Mutating a minibinder against a 2'-5' RNA ligase

A tryptophan on a strand of the target marked the binding site, which it shared with histidines, tyrosines and several charged side chains. The target was a 2'-5' RNA ligase from Actinomycetes, and the binder was a helical protein of 63 residues.

Target sequence: MSQGHSVLVVPVPELDEYIRDRTAHYDASFLSSDPAFVHAHITVLGPWLPEPSHADLDTVGSIMASSNPFDTTLATVDTFPDGLIHLRADPDGPLRALTAALVEAFPQCPPYEGRFPDPVPHLTLDRCTDGITRESVEADLRHRLPVHLHVDRVDLQWWANHDCHVRGSWHLGSPESEPGAPGPAVTPRSPVP

Starting binder: MKSAIEQAKQRLRELRDKVKRGEATPADIREAKKLIWIMYMGGIDPQLVPSEEEMDEIFSLPD

Co-folded model of the target and the binder:
């Protein structure tokens, strides 16, 4: 059985320092030693297949090749009813379209295990606690927002204790696109102590 | 063998139950917050295990 899980994400490197800090606060074993791994991200589909076949990876690649790059802005710090503090992507239509295409191809992987049939694309920042509020997170980020994001790739991330790494990466929009990282590969990486 | 997601949910259920019994230590609360954070970052909804109210309680407790 797999000791981790996979997720398909849009990386947001502009906020990676912030999210790495929060990840270190909660569990430093999830800080990646893979230089291609961007902790700050918008989830497109998760959890995804833990052991995808080559055909599964080819299907993801086809979806990405037929999807155009697009721009979105992350500016508004908001809170979901469960206390999750997040940034919304605006506009979010192209993100929803990516998720919809992936769900159609992988109906066995409903978003958030079926909890949210129409999920709102977002970047997770933190959760409300004593001492952490929407307002305090907004203040912490005031010099980093807004983020004008050009979305031109999707990464397949693996999340496990001591073993967070990129398993694949695809550029949007062209079959001739060079990936920003090595093409899709499903190989375990050794844990980093 | 359970998947890593199912193992995390099982552990989170155990921690939720300790909180409900008033038996959770600060280390228990820290572990629960860690599991919830990682689930959120990995596209997994932790609310399938603790309810919204139980999550609010966990995050209100010192760790």
């Amino acid at each position: 059985m797999s000791q981790g899980h996979s997720v398909l994400v849009v990386p947001v490197p502009e906020l990676d320092e912030y999210i790495r800090d929060r990840t270190a606060h909660y569990d430093a074993s999830f800080l990646s030693s893979d230089p291609a791994f961007v902790h700050a991200h918008i989830t497109v589909l998760g959890p995804w297949l833990p052991e995808p076949s080559h055909a599964d990876l080819d299907t993801v690649g086809s979806i990405m090749a037929s999807s155009n790059p697009f721009d979105t802005t992350l500016a508004t710090v908001d809170t979901f009813p469960d206390g999750l503090i997040h940034l919304r992507a605006d506009p979010d239509g192209p993100l929803r379209a990516l998720t919809a295409a992936l769900v159609e191809a992988f109906p066995q992987c409903p978003p958030y295990e079926g909890r949210f049939p129409d999920p709102v694309p977002h970047l997770t920042l933190d959760r409300c606690t004593d001492g952490i509020t929407r307002e305090s997170v907004e203040a912490d980020l005031r010099h980093r927002l807004p983020v004008h994001l050009h979305v031109d790739r999707v990464d397949l991330q693996w999340w496990a204790n001591h073993d967070c790494h990129v398993r694949g990466s695809w550029h949007l929009g062209s079959p001739e696109s060079e990936p920003g990282a090595p093409g899709p590969a499903v190989t375990p990486r050794s844990p980093v102590p | 063998m359970k998947s890593a997601i199912e193992q995390a949910k099982q552990r989170l259920r155990e921690l939720r139950d300790k909180v409900k019994r008033g038996e959770a230590t600060p280390a228990d609360i820290r572990e629960a917050k860690k599991l919830i954070w990682i689930m959120y970052m990995g596209g997994i909804d932790p609310q399938l295990v603790p309810s919204e109210e139980e999550m609010d309680e966990i995050f209100s407790l010192p760790d």

All structures and binding outcomes were computed, and none was tested by experiment. Each trial mutated the running best, initially the starting binder, and mutations were carried forward only when predicted binding improved.

Introduced into the starting binder, I44K/D45G was a large setback for predicted binding. Both positions lay in the loop after helix 2. Lysine still met the target's His5, but glycine gave up the aspartate's salt bridge to target Arg115 and most of its contact with target Tyr112 and Phe116. That loss was a plausible cause, although the mutations were not tested separately.

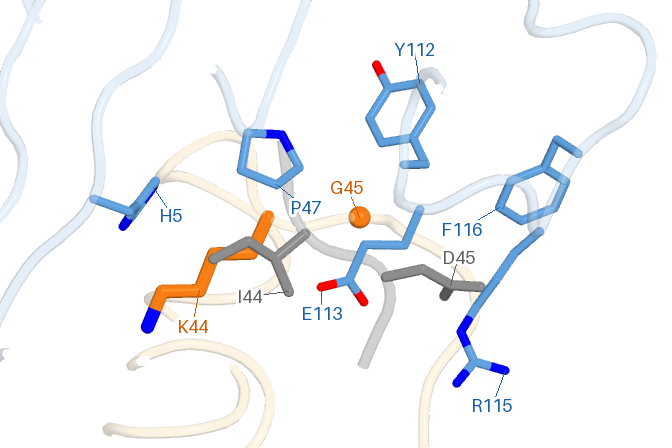
I44K/D45G, with old side chains in gray, new ones in orange, and target residues including His5, Tyr112 and Arg115 in blue. Throughout, dashed lines are the polar contacts of just the one model drawn; a bond that most other predictions lack is treated as absent in the text.

With E52P/F59W, the running best was merely matched as a predicted binder. In helix 3, proline lost the glutamate's contacts with target Pro81 and Asp82. Tryptophan stayed against target Arg127 and Thr129, added a backbone hydrogen bond to the latter, and reached target Tyr26. Gains and losses may have cancelled.

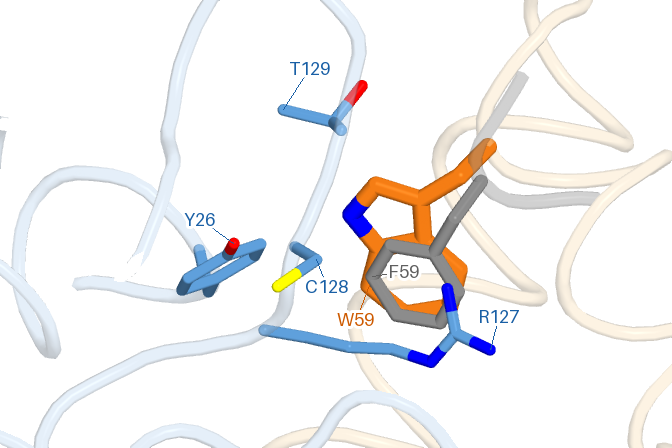
F59W beside target Tyr26, Arg127 and Thr129.

In the screen, I5E/K34V/Y40R was predicted to weaken binding greatly. The binder's Ile5 had rested on target His5 and Pro47, its Lys34 had met target Tyr26 and Asp27, and its Tyr40 had hydrogen-bonded to target Asp82. The variant could not be placed reliably, so no new contacts were available to explain the result.

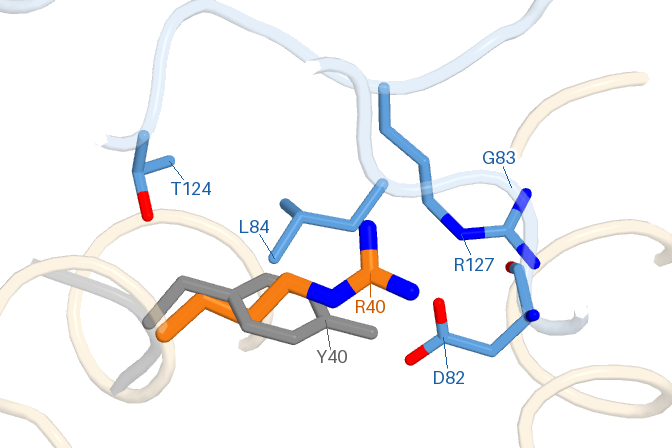
Y40R, laid onto the earlier design's pose, near target Asp82, Leu84 and Arg127.

The computed effect of S3D/Q7H/G43Y on binding was strongly detrimental. The original residues only grazed the target, yet the variant had no dependable binding position. The binder's Gly43 sat just after helix 2, near target Gly46, Pro47 and Tyr112, where a ring might have lacked room or the turn might have needed glycine's flexibility.

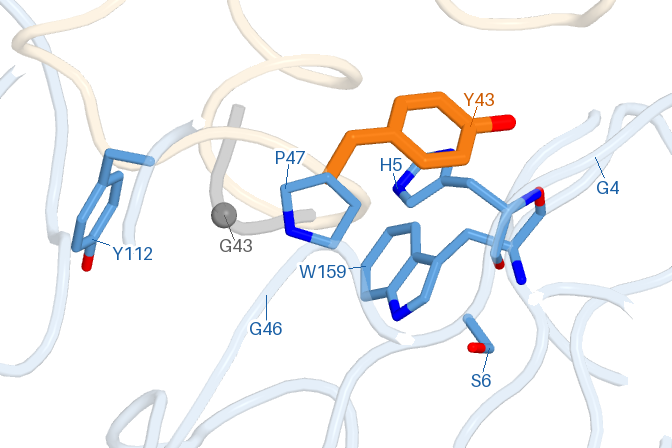
G43Y among target His5, Pro47, Tyr112 and Trp159.

The predicted consequence of M41Q/G42L was roughly preserved binding. At the end of helix 2, glutamine kept a backbone hydrogen bond to target His41 and added another to target Thr43, but left target Thr124. Leucine traded glycine's backbone bond to target His5 for packing against target His5, Val7 and Trp159. Other contacts slipped, perhaps offsetting any benefit.

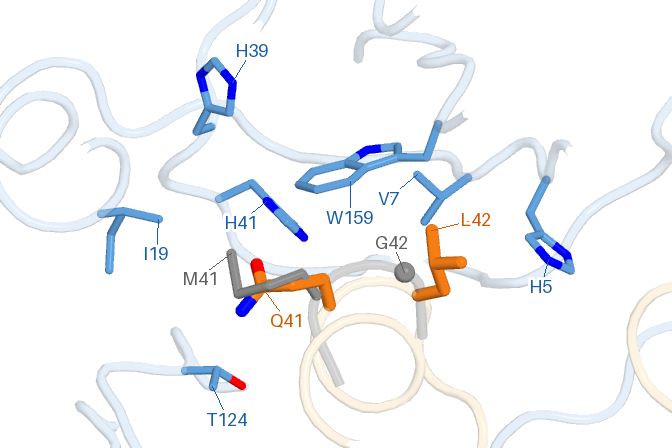
M41Q/G42L with target His5, Val7, His41 and Trp159.

Placed in this binder, S3V/M41F was a severe setback for modelled binding. No trustworthy complex emerged. The binder's Ser3 had been peripheral, whereas its Met41 had fitted against target Thr124 and Trp159. A rigid ring may not have suited a space that accepted flexible methionine and glutamine.

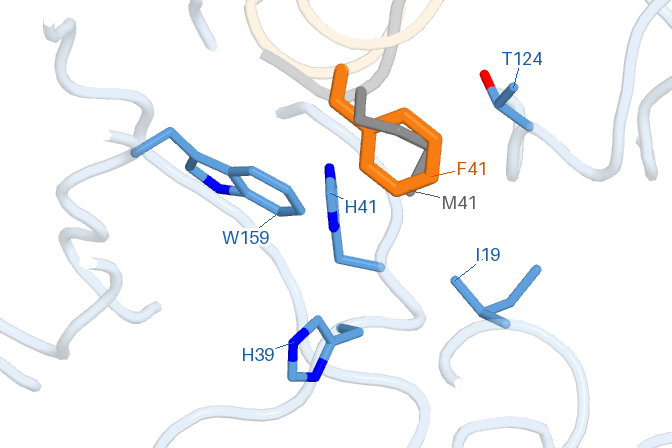
M41F near target His41, Thr124 and Trp159.

Against K34T/F59L, the running best remained by far the better predicted binder. In helix 2, threonine replaced lysine's packing against target Tyr26 with a hydrogen bond to that residue's backbone. Leucine kept contact with target Arg127 but exchanged packing against target Thr129 for a backbone bond. The smaller side chains may have covered this surface less well, and the binder's Gly42 also lost its bond to target His5.

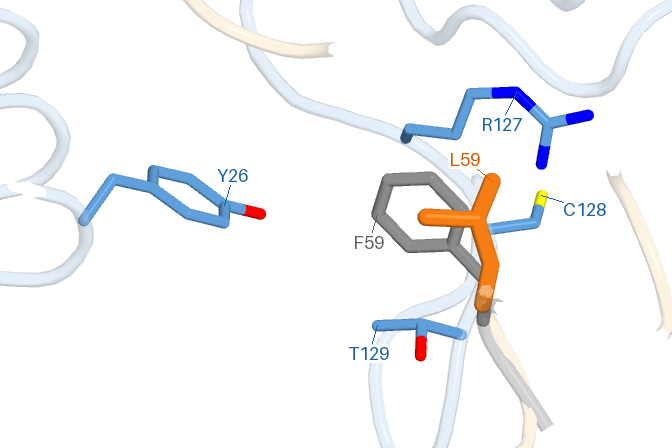
F59L beside target Tyr26, Arg127 and Thr129.

A8K/E52P was predicted to strengthen binding, and it became the running best. Lysine in helix 1 brushed target Phe30, where alanine had made no steady contact, while proline kept target Asp82 but lost target Pro81. These small changes did not readily explain the gain, and E52P had already appeared in a neutral pair.

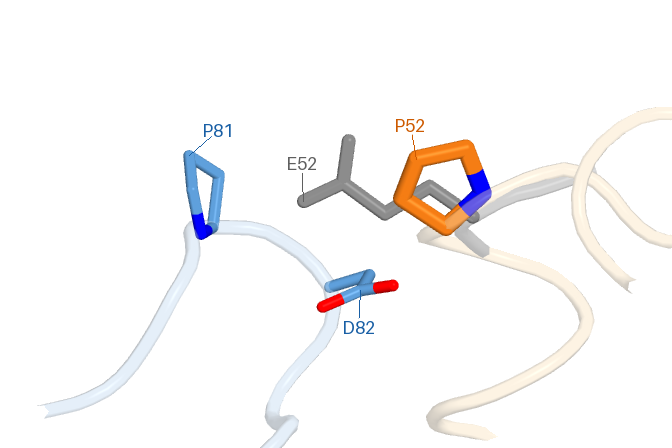
E52P next to target Pro81 and Asp82.

The modelled effect of G42V/G43Y/F59I on binding was highly unfavorable. The mutations replaced the glycines at the end of helix 2 and the ring lying against target Arg127 and Thr129, leaving no credible pose. Tyrosine at binder position 43 was again a suspect, though not an isolated one.

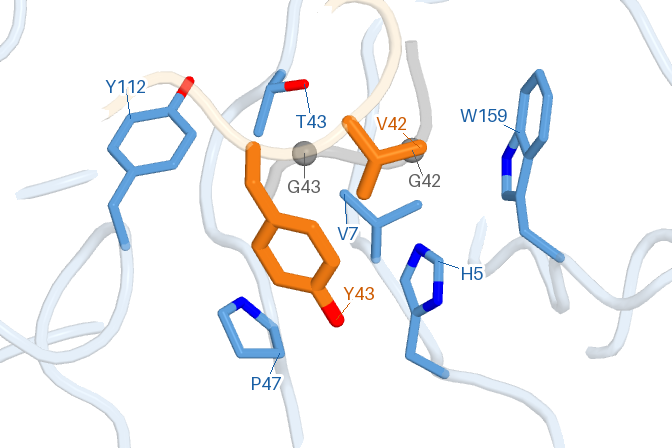
G42V/G43Y near target His5, Val7, Tyr112 and Trp159.

The expected consequence of A4L/G43R was much weaker binding. The binder's Ala4 had touched target Gln3 and Gly4, but the variant's contacts could not be assigned with confidence. Every replacement of binder Gly43 had ended this way, suggesting that the position could not accept a large side chain.

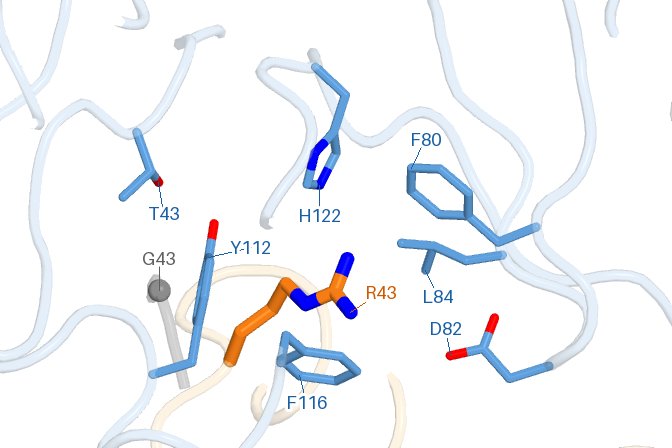
G43R among target Thr43, Asp82, Tyr112 and Phe116.

Introduced next, I5M/Q47E was a setback for predicted binding. Methionine retained target His5 but lost target Pro47. In the binder's loop, glutamine had hydrogen-bonded to target Asp82 and Arg115, whereas glutamate found no steady partner, possibly because the aspartate repelled its negative charge.

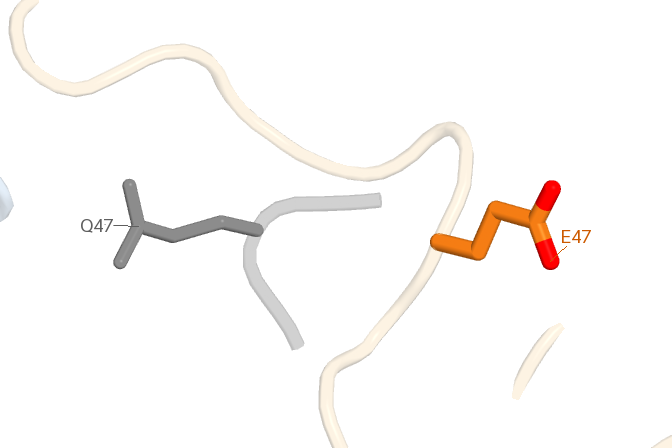
Q47E, with the old binder laid onto the new pose and no target residue close enough to draw.

With G42I, the running best was outperformed as a predicted binder, and the mutation was kept. Isoleucine gave up glycine's backbone bond to target His5 and settled against target His5, Val7 and Trp159, while the binder's Lys8 gained a hydrogen bond to that histidine. Here the credit belonged to a single mutation, which probably helped by burying nonpolar surface on the target's strands. Leucine had reached the same residues without a net gain, but it differed in shape and had come with M41Q.

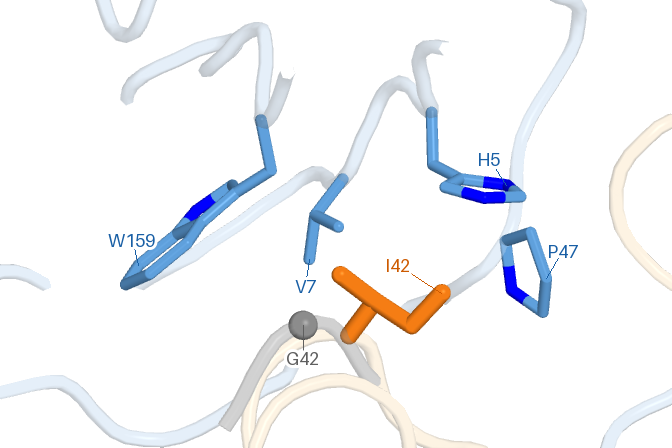
G42I with target His5, Val7, Pro47 and Trp159.

In the screen, K8H/Y40M was predicted to weaken binding. Histidine preserved lysine's contacts with target His5. Methionine, like tyrosine, lay against target Leu84 and Arg127, but lacked the hydrogen bond to target Asp82. Losing a polar interaction without a replacement may have been costly between these charged residues.

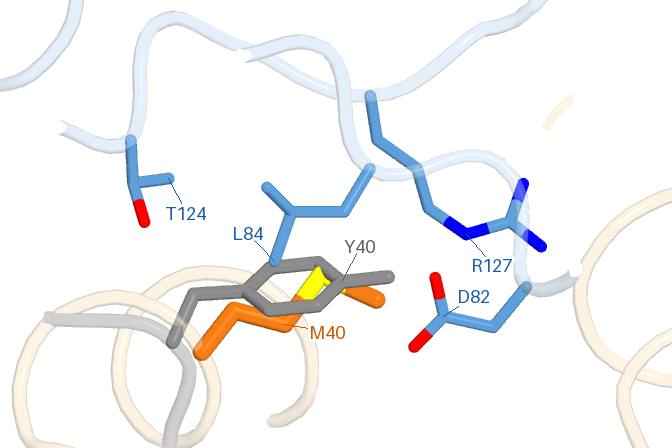
Y40M beside target Asp82, Leu84 and Arg127.

The computed effect of I5W/F59H on binding was detrimental. Tryptophan left target Pro47 for target Gly4 and Phe30, and histidine lost the phenylalanine's hold on target Tyr26, Arg127 and Thr129. The whole binder shifted, so added bulk in helix 1 and lost packing in helix 3 could each have contributed.

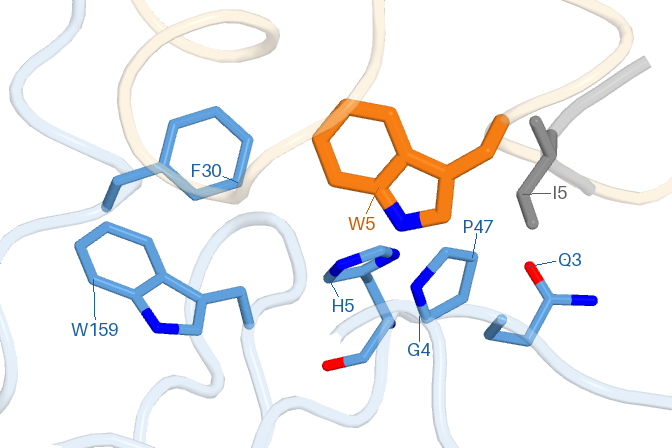
I5W near target Gly4, His5, Phe30 and Pro47.

The predicted consequence of I5S/P50A was strengthened binding, and the pair was carried forward. Serine exchanged isoleucine's packing for a backbone hydrogen bond to target His5 and a hydrogen bond to target Glu113. Its small size may have let helix 1 approach these partners. Binder position 50 had no steady contact before or after, but alanine could have relaxed the loop, where binder Gln47 regained bonds to target Asp82 and Arg115.

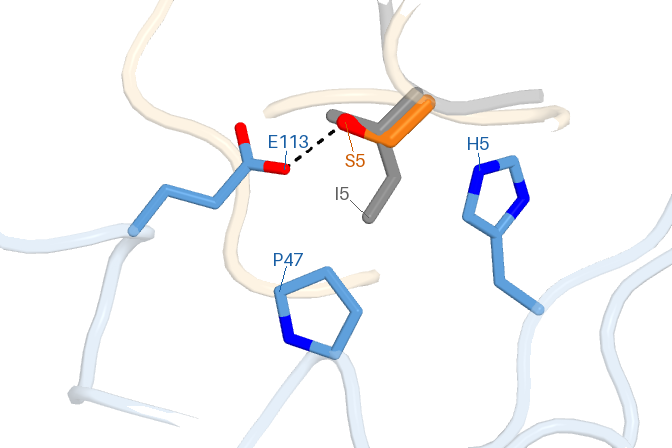
I5S with target His5, Pro47 and Glu113.

Added to this binder, M41Q/M55L was about neutral for predicted binding. Glutamine again kept the backbone bond to target His41 and the contact with target Trp159. Binder position 55 in helix 3 only skimmed the target with either side chain, so little changed.

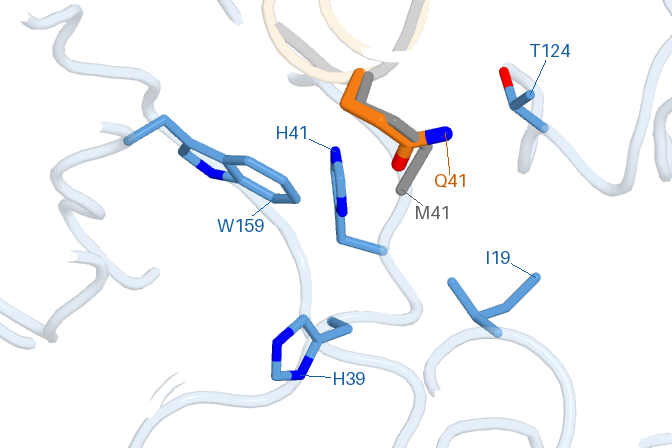
M41Q near target His41, Thr124 and Trp159.

With Y40D/Q47R/M55L, the running best was surpassed in predicted binding and replaced. Aspartate lost tyrosine's hydrogen bond to target Asp82 but, unlike methionine, formed a salt bridge with target Arg127. Arginine replaced glutamine's hydrogen bonds with a salt bridge to target Asp82 and lay against target Phe116. Leucine stayed marginal, so charge pairing was the likeliest explanation, although no mutation was isolated.

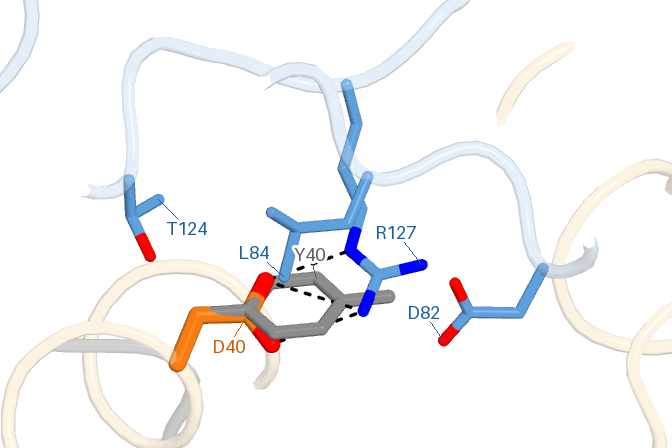
Y40D beside target Asp82, Leu84 and Arg127.

This variant, I5S/A8K/Y40D/G42I/Q47R/P50A/E52P/M55L, was the overall best. Its interface was modelled with confidence, and it was predicted to bind far better than the start.

Final binder: MKSASEQKKQRLRELRDKVKRGEATPADIREAKKLIWIMDMIGIDPRLVASPEELDEIFSLPD

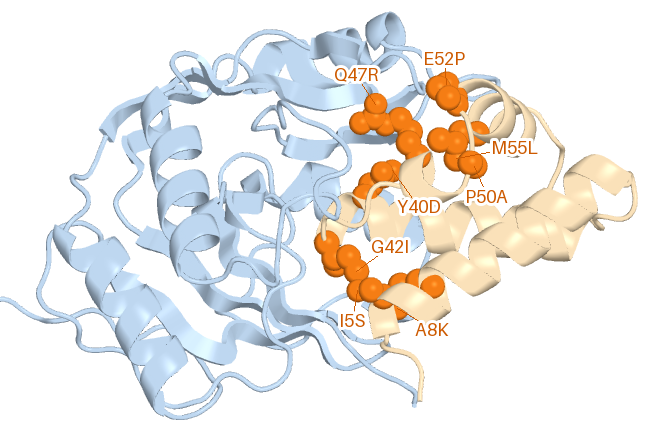
The final complex, with the target in pale blue, the binder in pale orange, and side chains that differ from the start as orange spheres.

The predictions favored an interface centered on binder helix 2. The clearest preference was for hydrophobic Ile42 against target His5, Val7 and Trp159, beside a flexible methionine or glutamine at binder position 41. The binder's Trp37 and Ile38 lay against target Tyr26 and Phe30, respectively, but were never mutated. Evidence from combined mutations also favored a small polar residue at binder position 5, an acid at 40 facing target Arg127, a base at 47 facing target Asp82, and a large aromatic residue at 59. The same kind of evidence argued against bulk at binder position 43, a ring at 41, an acid at 47, larger residues at 5, and the loss of binder Lys34 or Asp45.